# A nanobody against a bacterial SCP2 domain

The starting design is a 125-residue nanobody set against a largely helical face of a bacterial SCP2 domain-containing protein.

Target: MAVQFLSDEFMTQATAQLNNSDAFKTAISGLTLDVQFIVTDVPDGDTINYALTIADGNAEMSLTTLPDFDASITSAYETATSISRGELNTQMAFMTGKIKIGGNPSKLIMHQNVFVEFANALKTMDVEYAA

Starting nanobody: QVQLVESGGGVVQTGDSLMLSCTVSGHISNIIMMGWFRQTPRKQREFVAAIITLNDRTIYGNSVKGRFTVSRDNAKNMVYLRMNSLKPEDTAVYFCAVFERSDDPFAWPFGYSYWGQGTQVTVSS

Predicted structure:
């Protein structure tokens, strides 16, 4: 069933996919990690803030602004949708500055396997994008 | 294939400077970031510094910012770490790493990494 990109339903399904992925669950074992995502220039909106929180062998995605986080990832909405559709390589987005990293970069760099498995777990979701 | 060989480690005194070098061989056009990590006997590997190959922008770990400088020489396929104002806490095995571009469009910004064997830096009181 298709869900709107970055909607409440998207976060619910993403959370389920992450916690049902054996590879992702292995990657987050023993890890406490809080990542704030900030999506700017949303059509007809302002900013979407969502978070990935990892603790006690589980992960949750939610539409929230964390009071504290280990690291943040900022991108424009067009960048985020292009990456989600497979139209823009995330590494090229990072290299060209379309993805900006804040907070403690060590937390993201040292846990790259978590983000690889994050992307793999979410790859199968049926997602709709704003036109 | 990418291969990495570190050099320049050694024993120095508190306050000294040291420069580490890493020779990177193989197909360098696929590398998006090059950097340095360190590991002490006690703890997990710590990020030190990195340089983005597209535009030479640099990223530093909080404990070394202002004291260490990462740079590279494309003609020689080398990446460097200049370490100034060294402290006993900087004692570690230092590893050179490169991060390869992934063909997977959904890969996160930090793709697969390749690591050298490490070079020991010891900072005496």
């Amino acid at each position: 069933m298709a869900v709107q990109f970055l909607s409440d339903e998207f976060m619910t399904q993403a959370t389920a996919q992450l916690n049902n992925s054996d590879a992702f669950k292995t990657a987050i074992s023993g890890l406490t990690l809080d990542v704030q995502f900030i999506v700017t220039d949303v059509p007809d909106g302002d900013t979407i803030n969502y978070a990935l929180t990892i603790a006690d062998g589980n992960a949750e995605m939610s539409l929230t602004t964390l009071p504290d986080f280990d690291a943040s990832i900022t991108s424009a909405y067009e960048t985020a949708t292009s990456i989600s559709r497979g139209e823009l390589n995330t590494q090229m987005a990072f290299m060209t500055g379309k993805i900006k990293i804040g907070g403690n970069p060590s937390k993201l760099i040292m846990h790259q396997n978590v983000f690889v498995e994050f992307a793999n777990a979410l790859k199968t979701m049926d997602v709709e994008y704003a036109a | 294939q990418v291969q990495l060989v570190e050099s320049g480690g050694g024993v120095v005194q508190t306050g000294d400077s040291l420069m580490l070098s890493c020779t990177v061989s193989g197909h360098i056009s696929n590398i998006i970031m090059m950097g340095w990590f360190r590991q002490t006997p006690r703890k997990q590997r710590e990020f030190v510094a990195a340089i983005i190959t597209l535009n030479d922008r640099t990223i530093y770990g909080n404990s070394v910012k202002g004291r260490f400088t990462v740079s590279r020489d494309n003609a020689k396929n080398m990446v460097y770490l200049r370490m100034n104002s060294l402290k006993p806490e900087d004692t570690a095995v230092y590893f050179c790493a490169v991060f390869e571009r992934s063909d997977d469009p959904f890969a996160w910004p930090f793709g697969y990494s390749y690591w050298g064997q490490g070079t020991q830096v010891t900072v005496s009181s």

Numbering runs sequentially along each chain, not by an antibody scheme. The binder's CDR3 loop stretches across the target, touching residues from I73 to K123. CDR1 and CDR2 gather around target Q91, F94 and M95, while framework side chains meet target S106, I109 and M110.

All structures and binding effects here are a model's predictions, plausible but unmeasured. Each variant mutates the binder and is compared with the parent, the best design so far.

## 1. What does I52S do in CDR2?

I52S ranks level with the parent. Isoleucine rests against target F94 and M95, whereas serine only grazes M95. New contacts elsewhere, including binder L54 with target M92, may offset the loss. The parent stays.

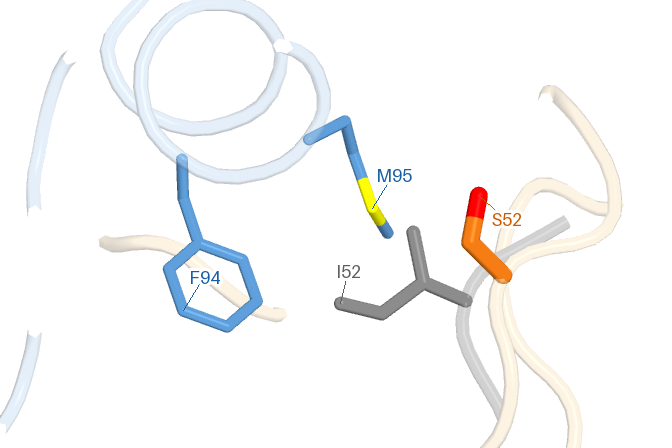
I52S beside target F94 and M95, with the old side chain gray, the new one orange and target residues blue. Each close-up shows one of several predicted models, with close polar atoms joined by dashes; the description keeps to bonds found in a majority of the models.

## 2. How does P105V fare in CDR3?

Predicted affinity is about unchanged with P105V, so it is not kept. Valine touches target G86 as proline does and adds backbone hydrogen bonding to target T90, but binder F110 loses contact with target I101.

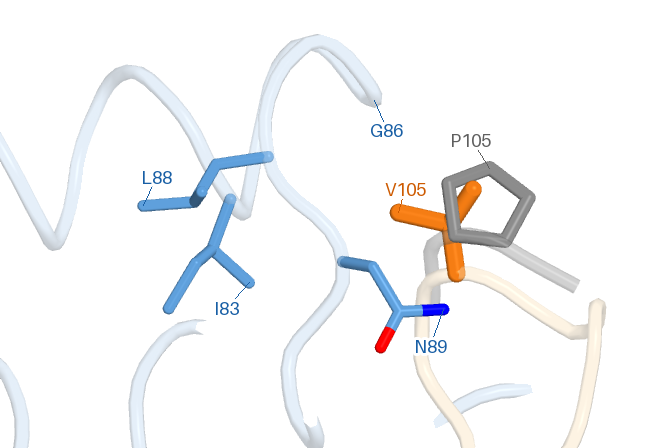
P105V with target I83, G86, L88 and N89.

## 3. What happens with F106S?

F106S neither rises nor falls in rank. This CDR3 phenylalanine lies against target I83, S84, G86 and K123, while serine makes no lasting contact. The ring apparently contributes little, though it remains in the parent.

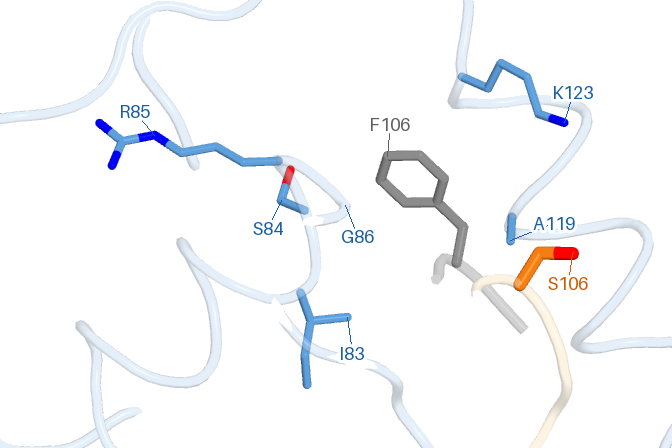
F106S near target I83, S84, G86 and K123.

## 4. And with F106L?

By the model, F106L is about as likely to bind as the parent, which stands. Of the ring's target partners, leucine retains only K123, again suggesting that the others are dispensable.

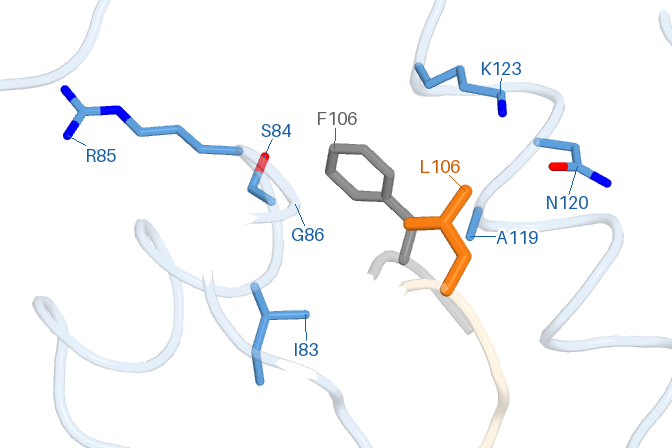
F106L near target I83, S84, G86 and K123.

## 5. What does R101L change in CDR3?

R101L ranks far higher and becomes the parent. Arginine lies against target M92, and leucine settles against target Q91 instead. That small shift hardly explains the gain, but an uncharged side chain may be easier to bury beside this helix.

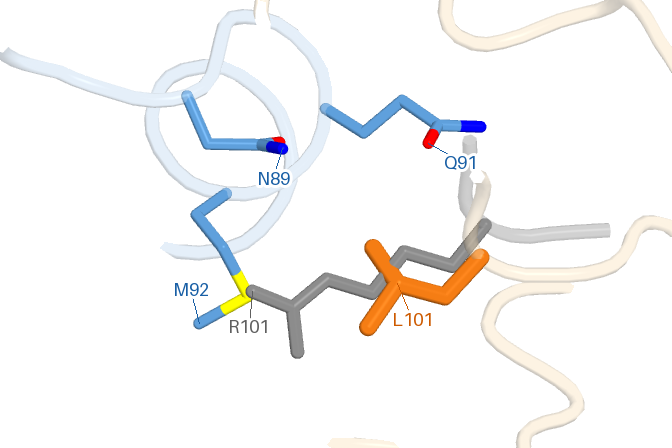
R101L with target N89, Q91 and M92.

## 6. How does P109N compare?

Predicted affinity is far lower with P109N, and it is dropped. The CDR3 proline nestles against target T90, Q91 and F94; with asparagine, the model cannot place the nanobody reliably. Proline probably supplies both a nonpolar surface and a fixed bend in the loop.

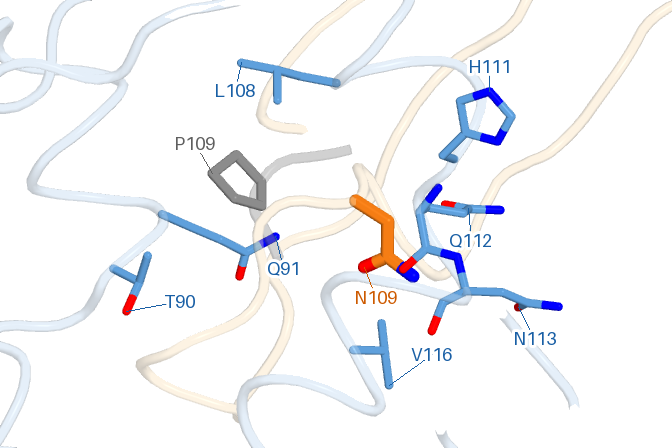
P109N laid onto the parent's pose, near target T90, Q91, L108 and Q112.

## 7. What comes of F106Y?

F106Y leaves the ranking much as it is. Tyrosine preserves the contacts with target G86 and K123 and hydrogen-bonds to the backbone of target S84 and G86. Such bonds may merely replace bonds to water. Phenylalanine stays.

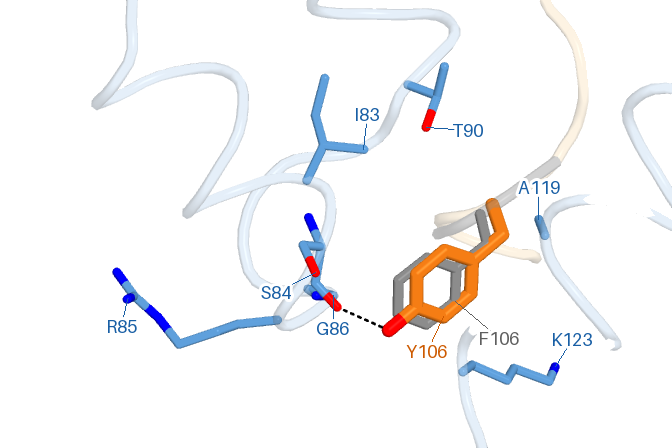
F106Y near target S84, G86 and K123.

## 8. What is the effect of F110H?

The model finds F110H far less likely to bind, and it is discarded. This CDR3 phenylalanine sits among target F94, I101, L108 and I109, while the histidine variant has no dependable placement. A polar ring presumably suits these greasy neighbors poorly.

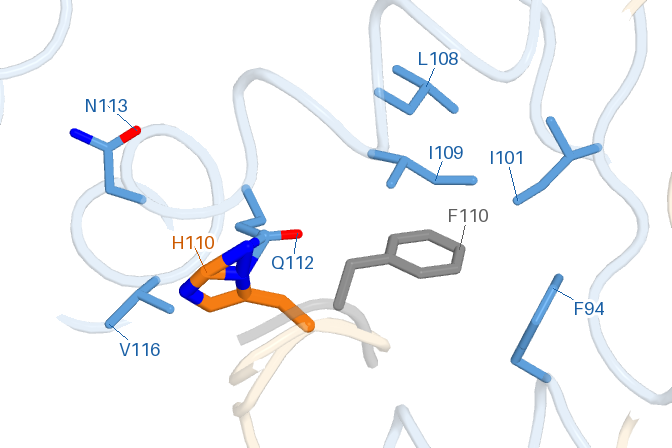
F110H with target F94, I101, L108 and I109.

## 9. Where does A107I rank?

A107I ranks lower and is set aside. The CDR3 alanine fits against target Q91, but isoleucine only brushes target T90, Q91 and V116. Binder W108 also loses its hydrogen bond to the backbone of target L108 and its packing with target Q112, suggesting that the bulk displaces the loop.

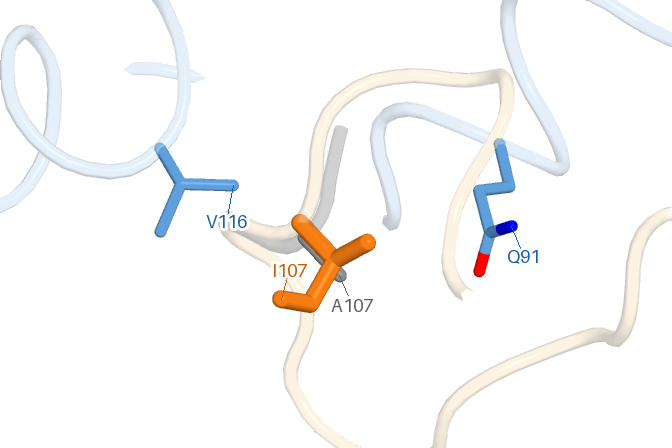
A107I beside target Q91 and V116.

## 10. What does P109T do?

P109T ranks far lower, so proline remains. Its contacts with target T90, Q91 and F94 give way to an uncertain binding arrangement. Threonine, like asparagine, is polar and lacks the ring that restrains the backbone, and either difference could matter.

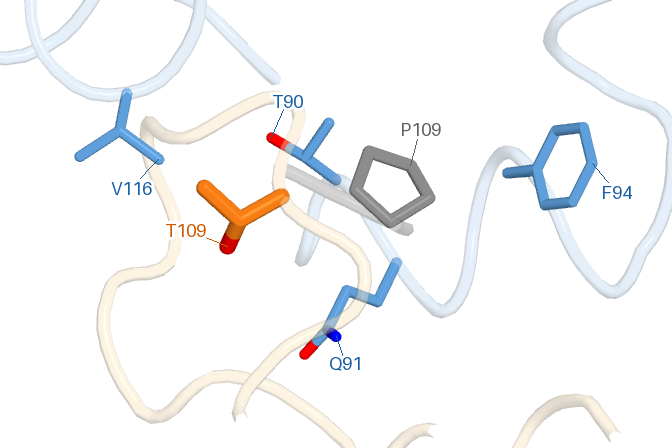
P109T laid onto the parent's pose, near target T90, Q91, F94 and V116.

## 11. How does G111L fare in CDR3?

Predicted affinity is higher with G111L, which joins R101L in the parent. Glycine's backbone hydrogen bond to target Q112 gives way to light contact with target Q91, Q112 and V116. The backbone of binder W108 gains a hydrogen bond to target Q91, so replacing flexible glycine may steady the loop.

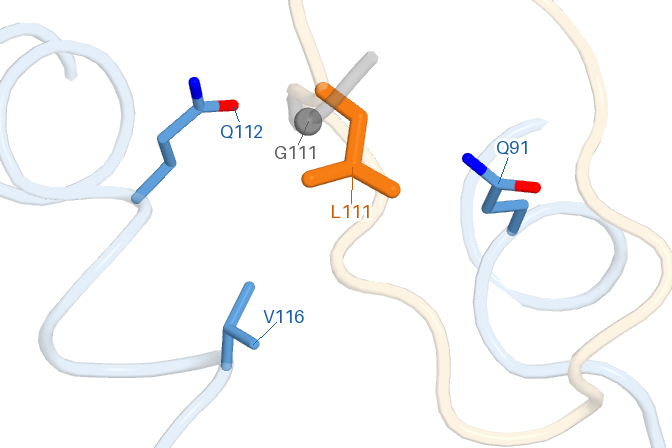
G111L with target Q91, Q112 and V116.

## 12. What follows from Y112W?

Y112W ties roughly with the parent and is not adopted. Both CDR3 rings touch target I109, and the backbone bond to target Q112 persists. Tyrosine's hydrogen bonds to the backbone of target I109 and M110 disappear, perhaps balanced by binder L111 packing against target Q112.

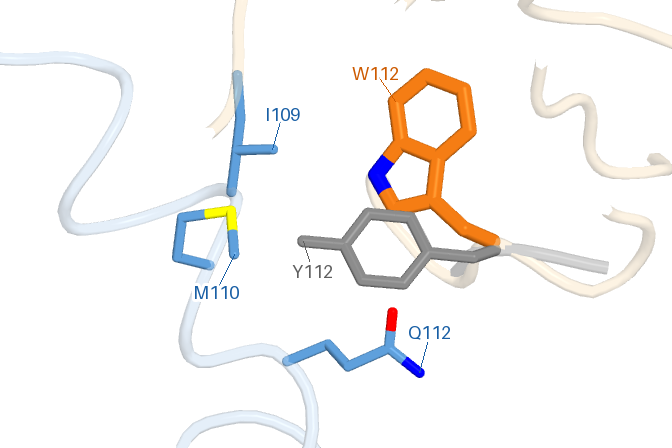
Y112W beside target I109, M110 and Q112.

## 13. What about S102N?

S102N makes no real difference to predicted affinity, and serine stays. Either residue hydrogen-bonds to target Q91 through the CDR3 backbone, which probably explains why the swap matters so little.

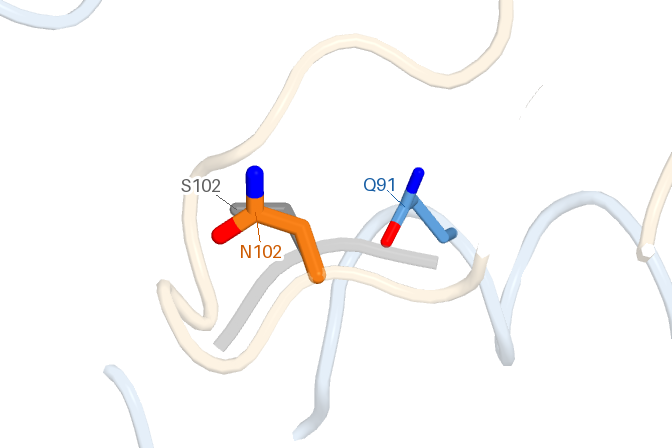
S102N beside target Q91.

## 14. How does F106E compare?

F106E is far less likely to bind, by the model, and is rejected. Phenylalanine touches target S84, G86 and K123, but glutamate leaves the complex without a trustworthy arrangement. Since serine, leucine and tyrosine are tolerated in earlier parents, the negative charge is the likely cause, despite the nearby lysine.

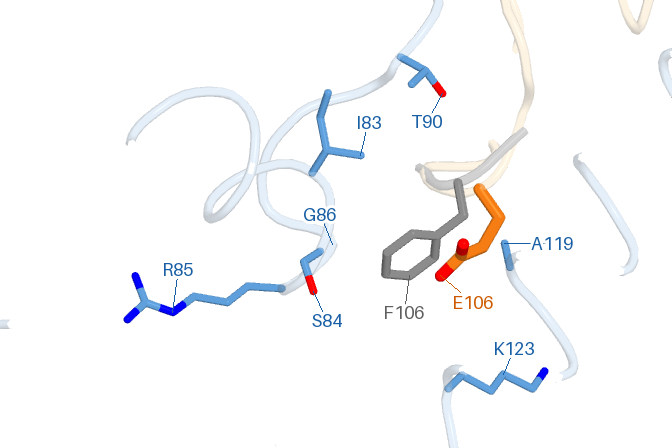
F106E near target S84, G86 and K123.

## 15. What does L54M change in CDR2?

The rank holds steady with L54M, and the parent is retained. Leucine touches target M95, and methionine also reaches target M92. Both nonpolar side chains seem to suit this patch, with no evident reward for the added reach.

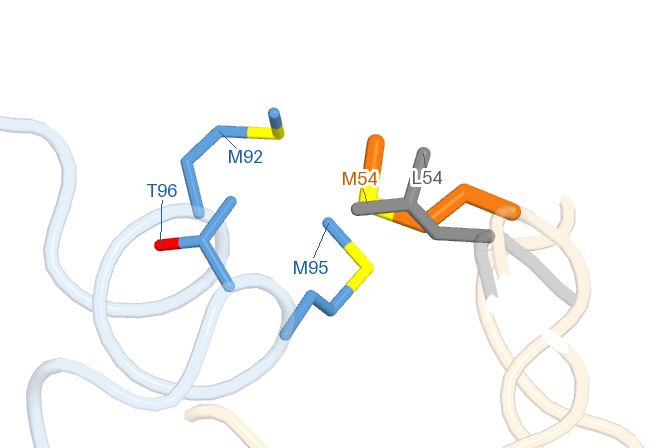
L54M with target M92, M95 and T96.

## 16. What happens with F110Y?

With F110Y, predicted affinity is far lower, so phenylalanine stays. Its fit among target F94, I101, L108 and I109 is replaced by a placement the model is unsure of. Tyrosine adds only a hydroxyl, which, taken with histidine, suggests that this pocket resists polar groups.

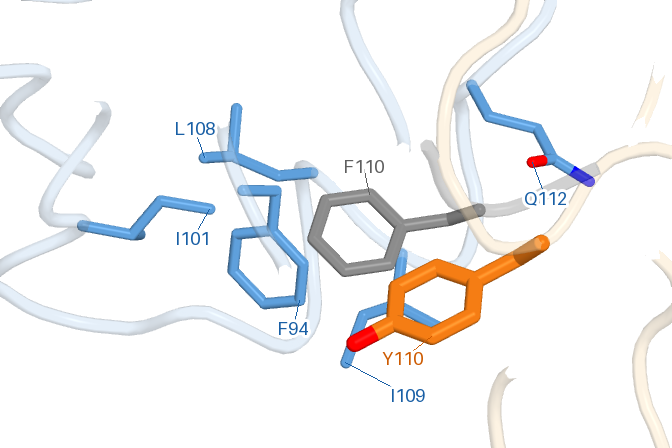
F110Y with target F94, I101, L108 and I109.

## 17. Where does F99I rank?

F99I ranks higher and is carried into the parent. At this CDR3 position phenylalanine has no stable target contact, and isoleucine just skims target Q91. Binder M33 gains target M95 and the S102 backbone bonds to target N89, while binder L101 and Y112 lose some packing. The benefit is probably indirect, through how the loop sits.

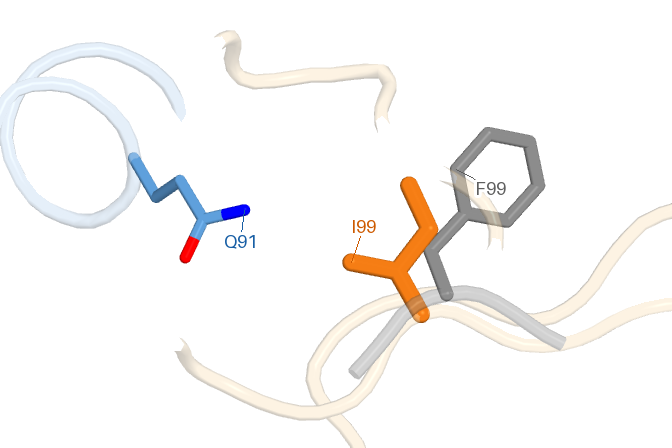
F99I beside target Q91.

## 18. What is the effect of A107V?

A107V ranks lower and is left out. Valine touches target Q91 as alanine does, but binder W108 loses its backbone bond to that glutamine, amid other shifts. As with isoleucine, a branched side chain seems to disturb the neighboring tryptophan.

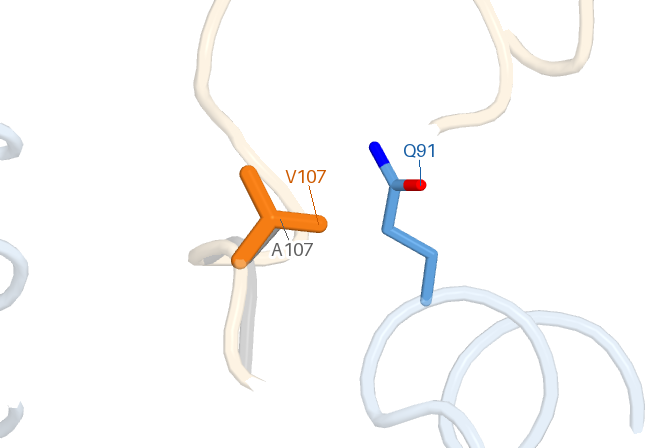
A107V beside target Q91.

## Which design ranks highest overall?

F99I+R101L+G111L ranks far higher than the starting design, and its interface is predicted with confidence.

Final nanobody: QVQLVESGGGVVQTGDSLMLSCTVSGHISNIIMMGWFRQTPRKQREFVAAIITLNDRTIYGNSVKGRFTVSRDNAKNMVYLRMNSLKPEDTAVYFCAVIELSDDPFAWPFLYSYWGQGTQVTVSS

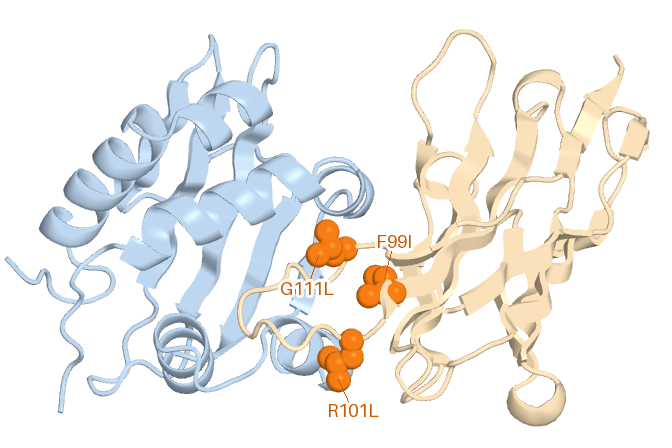
The final complex, with the target pale blue, the binder pale orange and the side chains that differ from the start as orange spheres.

## What does this target want from a binder?

The predictions favor a CDR3 built around A107, W108, P109 and F110. Position 110 needs a nonpolar ring against target F94, L108 and I109, position 109 prefers proline beside target T90, Q91 and F94, and position 107 does best small. W108, never mutated here, lies against target L108, Q112 and F115, while the loop's backbone hydrogen-bonds to target N89, T90 and Q91.

Around this core, the model favors aliphatic side chains at binder positions 99, 101 and 111. Binder I32, M33 and I52 cover the target's Q91, F94 and M95 patch, and framework F37 and F47 cover target I109 and M110. Binder positions 52, 54, 102, 105 and 112 tolerate the swaps tried, and 106 accepts varied uncharged residues.

The predictions argue against glutamate at binder position 106, branched bulk at 107, polar replacements for proline at 109 and polar rings at 110.